# Side-chain choices in a nanobody against ribosome-binding factor A

The starting design was a nanobody (VHH) modelled against bacterial ribosome-binding factor A, lying across a helix and the loop and strand that follow it. All structures and binding effects here were model predictions, and experiments might show otherwise.

Target sequence: MQGKRTERVASLLQMELGTLILELIKDPRLGFVTVMHVKITPDLKSAVVFISVMGDKKKKEETLKVLERAAGFLQHEVGLAIKMRYTPKLQFELDDSLDKDFEIGQVMRKIEEKDKPA

Starting nanobody: EVKLVESGGGLVQPGGSLRLSCAASGFTSPPLIMGWYRQTPGKQRDLVADIRLDGTTGYGDSVKGRFTISRDNTKNTVYLQMNSLKPEDTAVYYCAAASRGSNGKAYWGQGTQVTVSS

Predicted starting complex, target first:
């Protein structure tokens, strides 16, 4: 496995895709989408982009369909943004962990704010 | 530091109107998307409305035709005009925004209570 190279590309994809999705996809059904992480094949030909979508199950499924339909466009745009000549083919999958961590994180932030960070 | 400040919530009778405002500060560039979500106790947050930098809007099914979202990009402020309010619109309304450089992560306000009751 090409650990350092694939990790660097995955990190760049995560950073750039989160912004590009919101900036470039003009579908009103697309809500707030967060790119949680990216897994990329060792040959750099394919990437799975794990996304979190705020909302109910219907909103999550609609957003996923919008992103799947736009995958080729996003592949091209992210390639331009990170200046890659050959960018991985994108596949999108839902990741529910942010919804659950968000609820826990809100409780933890309230506790930390009361105690003041050291 | 990014800060979202909501205002305009309150108590209103059925059929009445309210206008919510949310001012965003601390962003280095205008938010790519701003919007409103609402939450009733024991339930997940639901999309109410969102609006992109180019003016493209999205609405939740239960508020279409009654609520109007707008934004002032020079002030990074989003507005929600709520007309024909019903008791089921009672909730805490949260402002959200995401910008370039946040990797799609949303920033949230602390919420404002809207209560529709006779």

Numbering runs sequentially along each chain, not by an antibody scheme. Binder residues I33, Y37, A96, A98 and A106 gathered around F32 in the target's loop, while binder L32, R100 and N103 met the helix. Binder R52 hydrogen-bonded to the loop's backbone, and salt bridges joined binder D54, D61 and R100 to target K26, K58 and E23, respectively. This design was the first running best.

## 1. D54P

Binder D54, in CDR2, lay against target K26 and formed a salt bridge with it. D54P lowered predicted affinity and was set aside. The variant had no reliable placement, perhaps because proline removed the charge and constrained the CDR2 backbone.

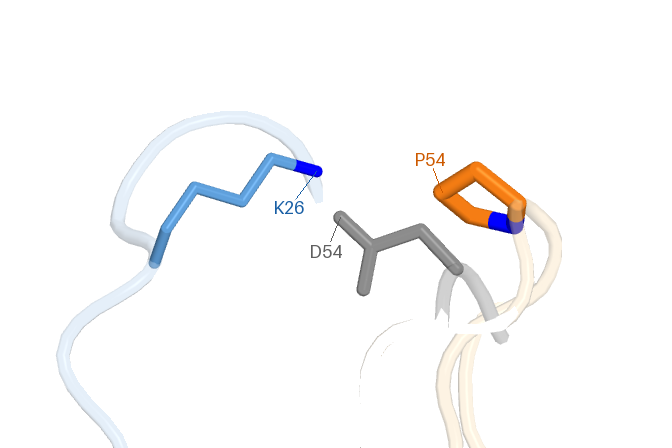
D54P is shown with the old side chain in gray, the new one in orange and target K26 in blue. Dashes in these pictures mark polar contacts in a single prediction; the discussion ignores those that don't recur across predictions.

## 2. A98L

Binder A98, in CDR3, rested its methyl group on target F32. Relative to the running best, computed binding deteriorated with A98L, so alanine stayed. The new contacts were uncertain, but leucine may have crowded the space around the aromatic ring.

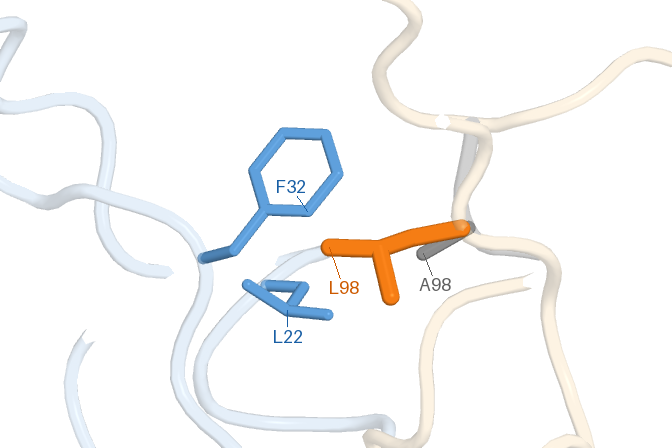
A98L is shown with target L22 and F32.

## 3. A97V

The neighbouring binder residue, A97, only grazed target F32. Once A97V was made, the modelled interaction remained about as strong, and the running best was retained. Valine also made little contact with F32, which probably explained its lack of effect.

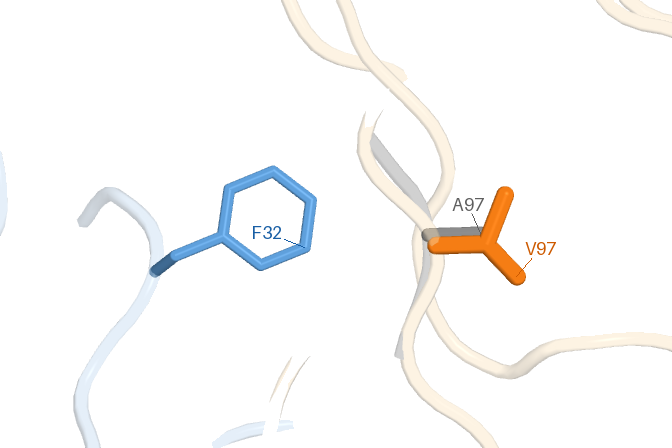
A97V appears beside target F32.

## 4. D54W

This substitution put tryptophan in place of the binder aspartate paired with target K26. D54W was a predicted impairment and was dropped. No dependable pose emerged. Tryptophan, like proline, lacks a negative charge, so the lost salt bridge was a plausible cause of both results.

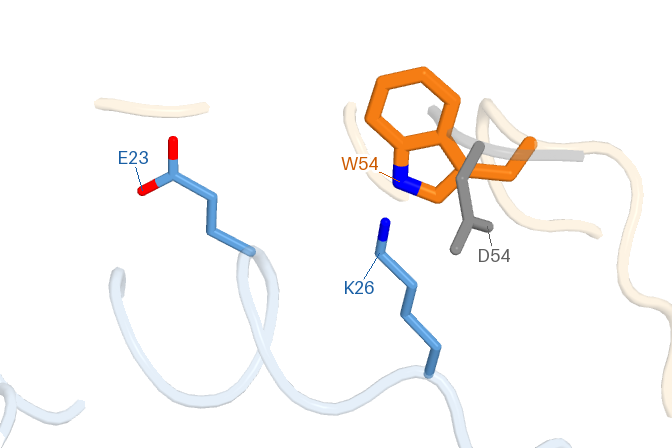
D54W is shown with target E23 and K26.

## 5. K105R

Binder K105, in CDR3, scarcely reached T34 on the target's strand. Carrying K105R, the binder was expected to bind like the running best, and lysine was kept. Arginine preserved both the charge and the marginal contact, apparently offering the target nothing new.

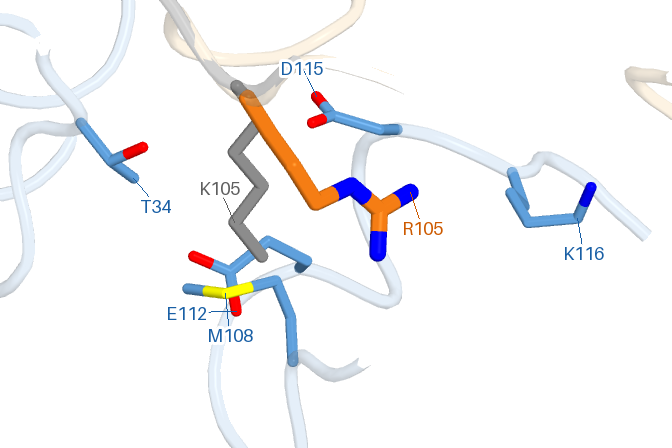
K105R appears with target T34, M108, E112, D115 and K116.

## 6. R100Y

Binder R100 leaned on T19 and formed a salt bridge with E23, both in the target's helix. Predicted affinity fell with R100Y, which was not adopted. Its contacts could not be assigned reliably, though a neutral ring was presumably a poor replacement for a positive charge facing glutamate.

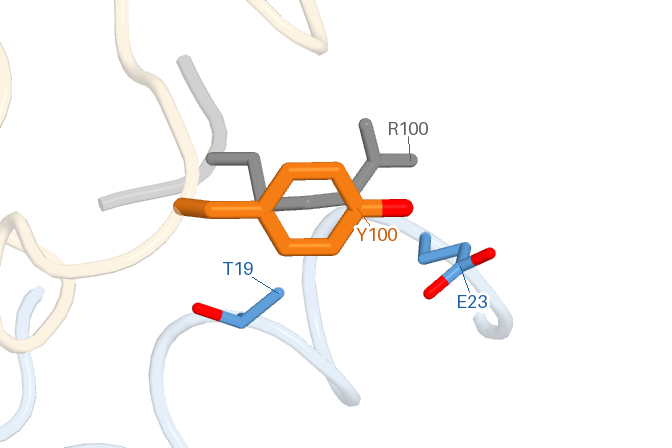
R100Y is shown with target T19 and E23.

## 7. L32M

Binder L32, in CDR1, sat against target L22 and E23. With L32M, modelled binding deteriorated relative to the running best, so leucine remained. The pose was uncertain. Both side chains are hydrophobic, but branched leucine may have fitted the helix surface better than flexible methionine.

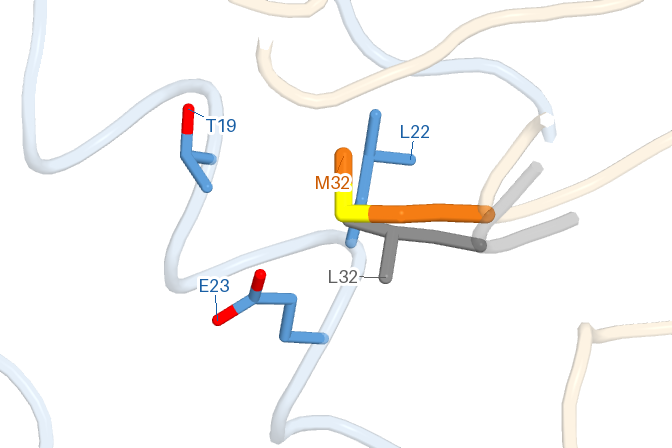
L32M appears with target T19, L22 and E23.

## 8. N103A

Binder N103, in CDR3, touched M15 on the target's helix. Once N103A was made, the predicted interaction was greatly strengthened, and this variant became the running best.

A103 packed against target Q14 and M15, and its backbone hydrogen-bonded to that of target V35. Elsewhere, binder I33 gained contact with target G31, and binder R52 added a hydrogen bond to the backbone of target D27. The smaller side chain probably let CDR3 settle between helix and strand, close enough for the backbones to pair.

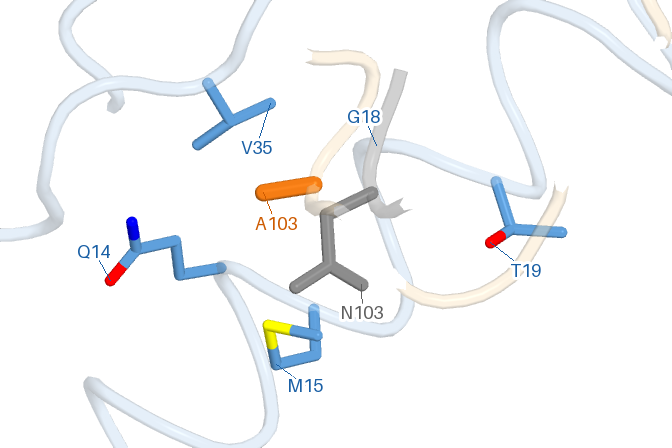
N103A is shown with target Q14, M15, G18, T19 and V35.

## 9. A103I

Binder A103 now touched target Q14 and M15 and bonded to the backbone of V35. A103I was a large predicted impairment and was discarded. No convincing placement was found, and isoleucine's branch next to the backbone may have prevented a close approach.

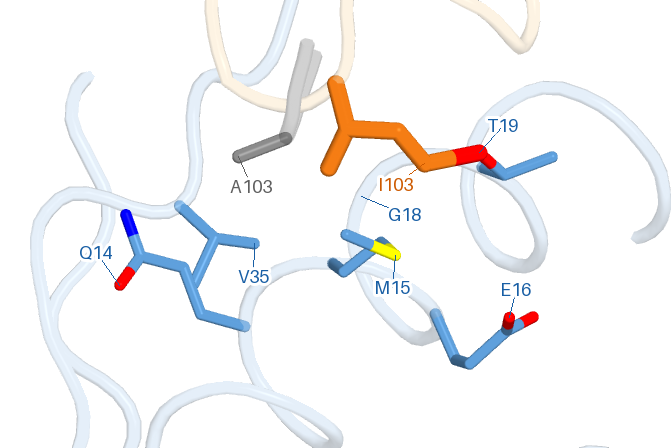
A103I appears with target Q14, M15, E16, G18, T19 and V35.

## 10. A103M

Unbranched methionine next replaced the same binder alanine, beside target Q14, M15 and V35. Carrying A103M, the binder was predicted to bind far worse, so alanine stayed. Its pose was unresolved. With asparagine, isoleucine and methionine all trailing alanine, size seemed to matter more than polarity or branching.

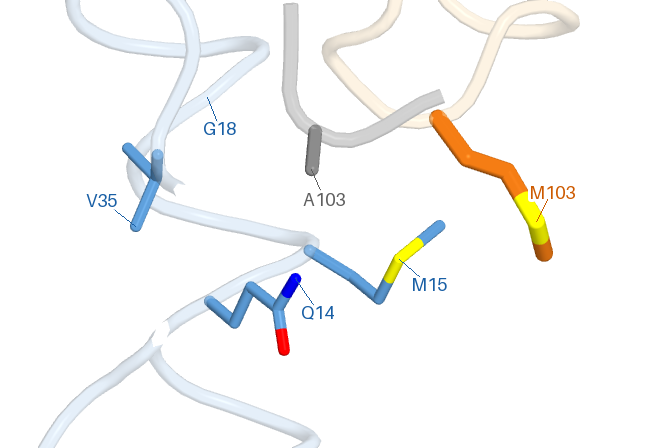
A103M is laid onto the earlier design's pose, with target Q14, M15, G18 and V35.

## 11. A97W

Binder A97 had only glancing contact with target F32. Computed affinity dropped sharply with A97W, which was rejected. The variant could not be placed with confidence. Valine had been tolerated here in the starting design, suggesting room for modest growth but not for a bulky indole.

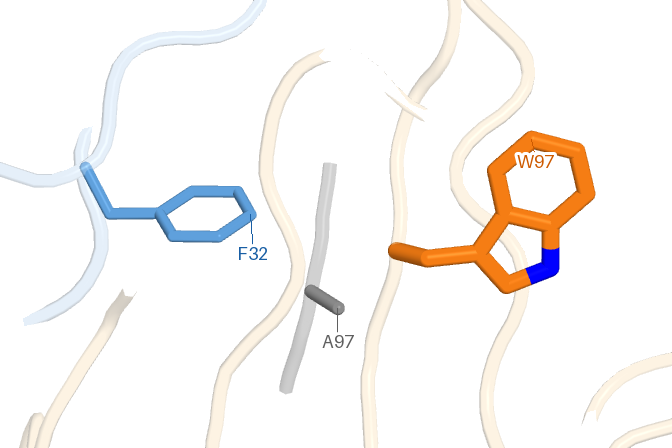
A97W is shown beside target F32.

## 12. A106G

Binder A106, in CDR3, lay against target F32. Relative to the running best, predicted binding deteriorated greatly with A106G, and the substitution was left out. No trustworthy pose resulted. Glycine removed the methyl group and probably also loosened the loop.

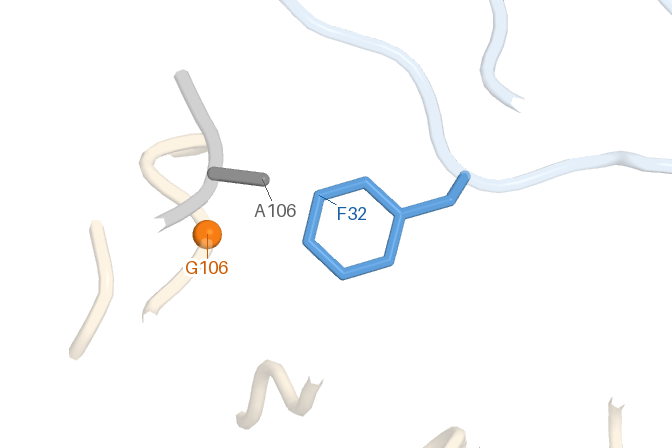
A106G appears beside target F32.

## 13. R52K

Binder R52, in CDR2, hydrogen-bonded to the backbone of target I25, D27 and L30. Once R52K was made, the modelled interaction was strengthened, and the substitution joined N103A in the running best.

Lysine kept the bonds to target D27 and L30, lacked the one to I25, and packed against L30. Its compact charged tip may have suited the loop's carbonyl groups better, although the contacts alone did not clearly explain the gain.

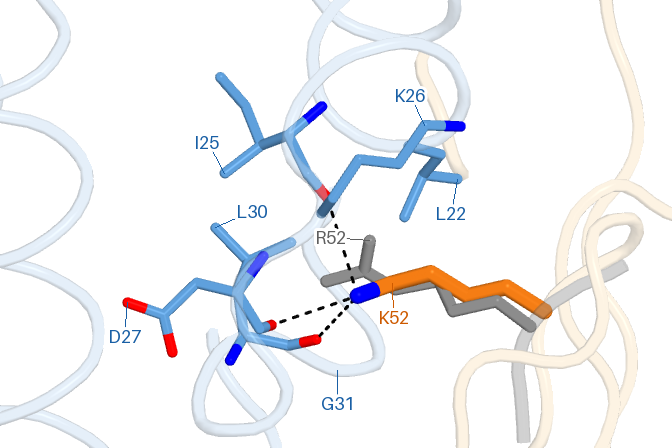
R52K is shown with target L22, I25, K26, D27, L30 and G31.

## 14. G35P

Binder G35, at the end of CDR1, just brushed target F32. G35P was predicted to impair binding severely, and glycine was retained. No reliable complex emerged. So faint a contact hardly explained the loss, but proline may have distorted the nanobody's own backbone.

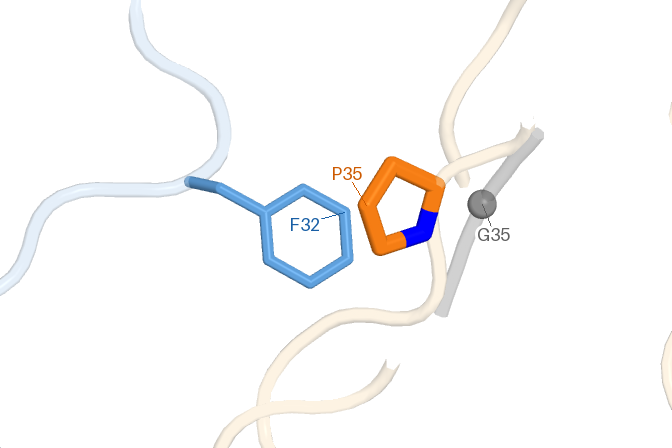
G35P is laid onto the earlier design's pose, beside target F32.

## 15. D50E

In the running best, binder D50 in CDR2 rested against target F32. Carrying D50E, the binder was expected to bind far worse, so aspartate stayed.

Glutamate only skimmed target L30 and G31. Binder K52 also lost its backbone bonds to target D27 and L30, along with its packing on L30. Since the charge was unchanged, the extra length probably disturbed the fit of CDR2 against the loop.

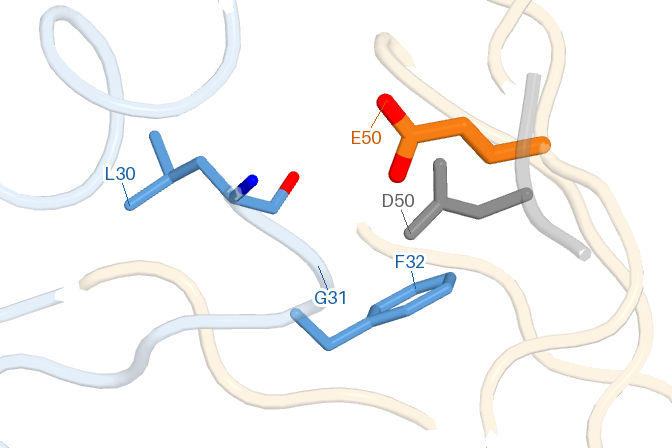
D50E appears with target L30, G31 and F32.

## 16. A106P

Proline replaced binder A106, whose methyl group met target F32. Predicted affinity rose with A106P, and it was carried into the running best. Proline still packed against F32, so the reason was not obvious from its contacts. Its ring may have steadied CDR3 while preserving nonpolar contact, consistent with glycine's opposite effect.

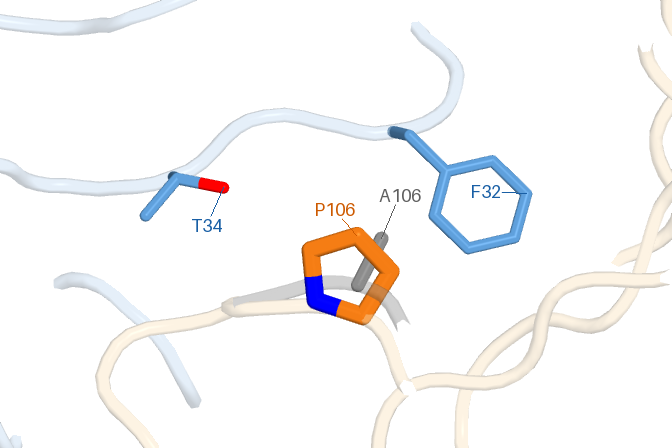
A106P is shown with target F32 and T34.

## The final design and what the target wants

The best design overall carried R52K+N103A+A106P. It had a confidently modelled interface and was predicted to bind far better than the start.

Final nanobody: EVKLVESGGGLVQPGGSLRLSCAASGFTSPPLIMGWYRQTPGKQRDLVADIKLDGTTGYGDSVKGRFTISRDNTKNTVYLQMNSLKPEDTAVYYCAAASRGSAGKPYWGQGTQVTVSS

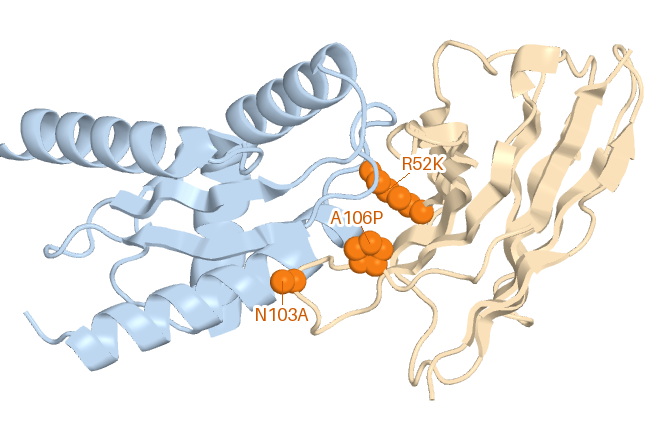
The final complex is shown with the target in pale blue, the binder in pale orange and the side chains changed by R52K+N103A+A106P as orange spheres.

The predictions favored a close-fitting, largely nonpolar enclosure for target F32, built from binder I33, Y37, D50, A96, A98 and P106. Within it, they preferred aspartate to glutamate at 50, alanine to leucine at 98, and proline at 106. Alanine at binder position 103 gave the largest predicted gain, apparently by letting CDR3 pair with the target's strand.

Around that centre, they favored binder K52 to bond with the target loop's backbone, acidic D54 opposite target K26, basic R100 opposite target E23, and branched L32 against the helix. Conservative substitutions at binder positions 97 and 105 made little difference. The predictions argued against larger side chains at binder positions 50, 98 and 103, tryptophan at 97, proline at 35, glycine at 106, and giving up the charge at 54 or 100.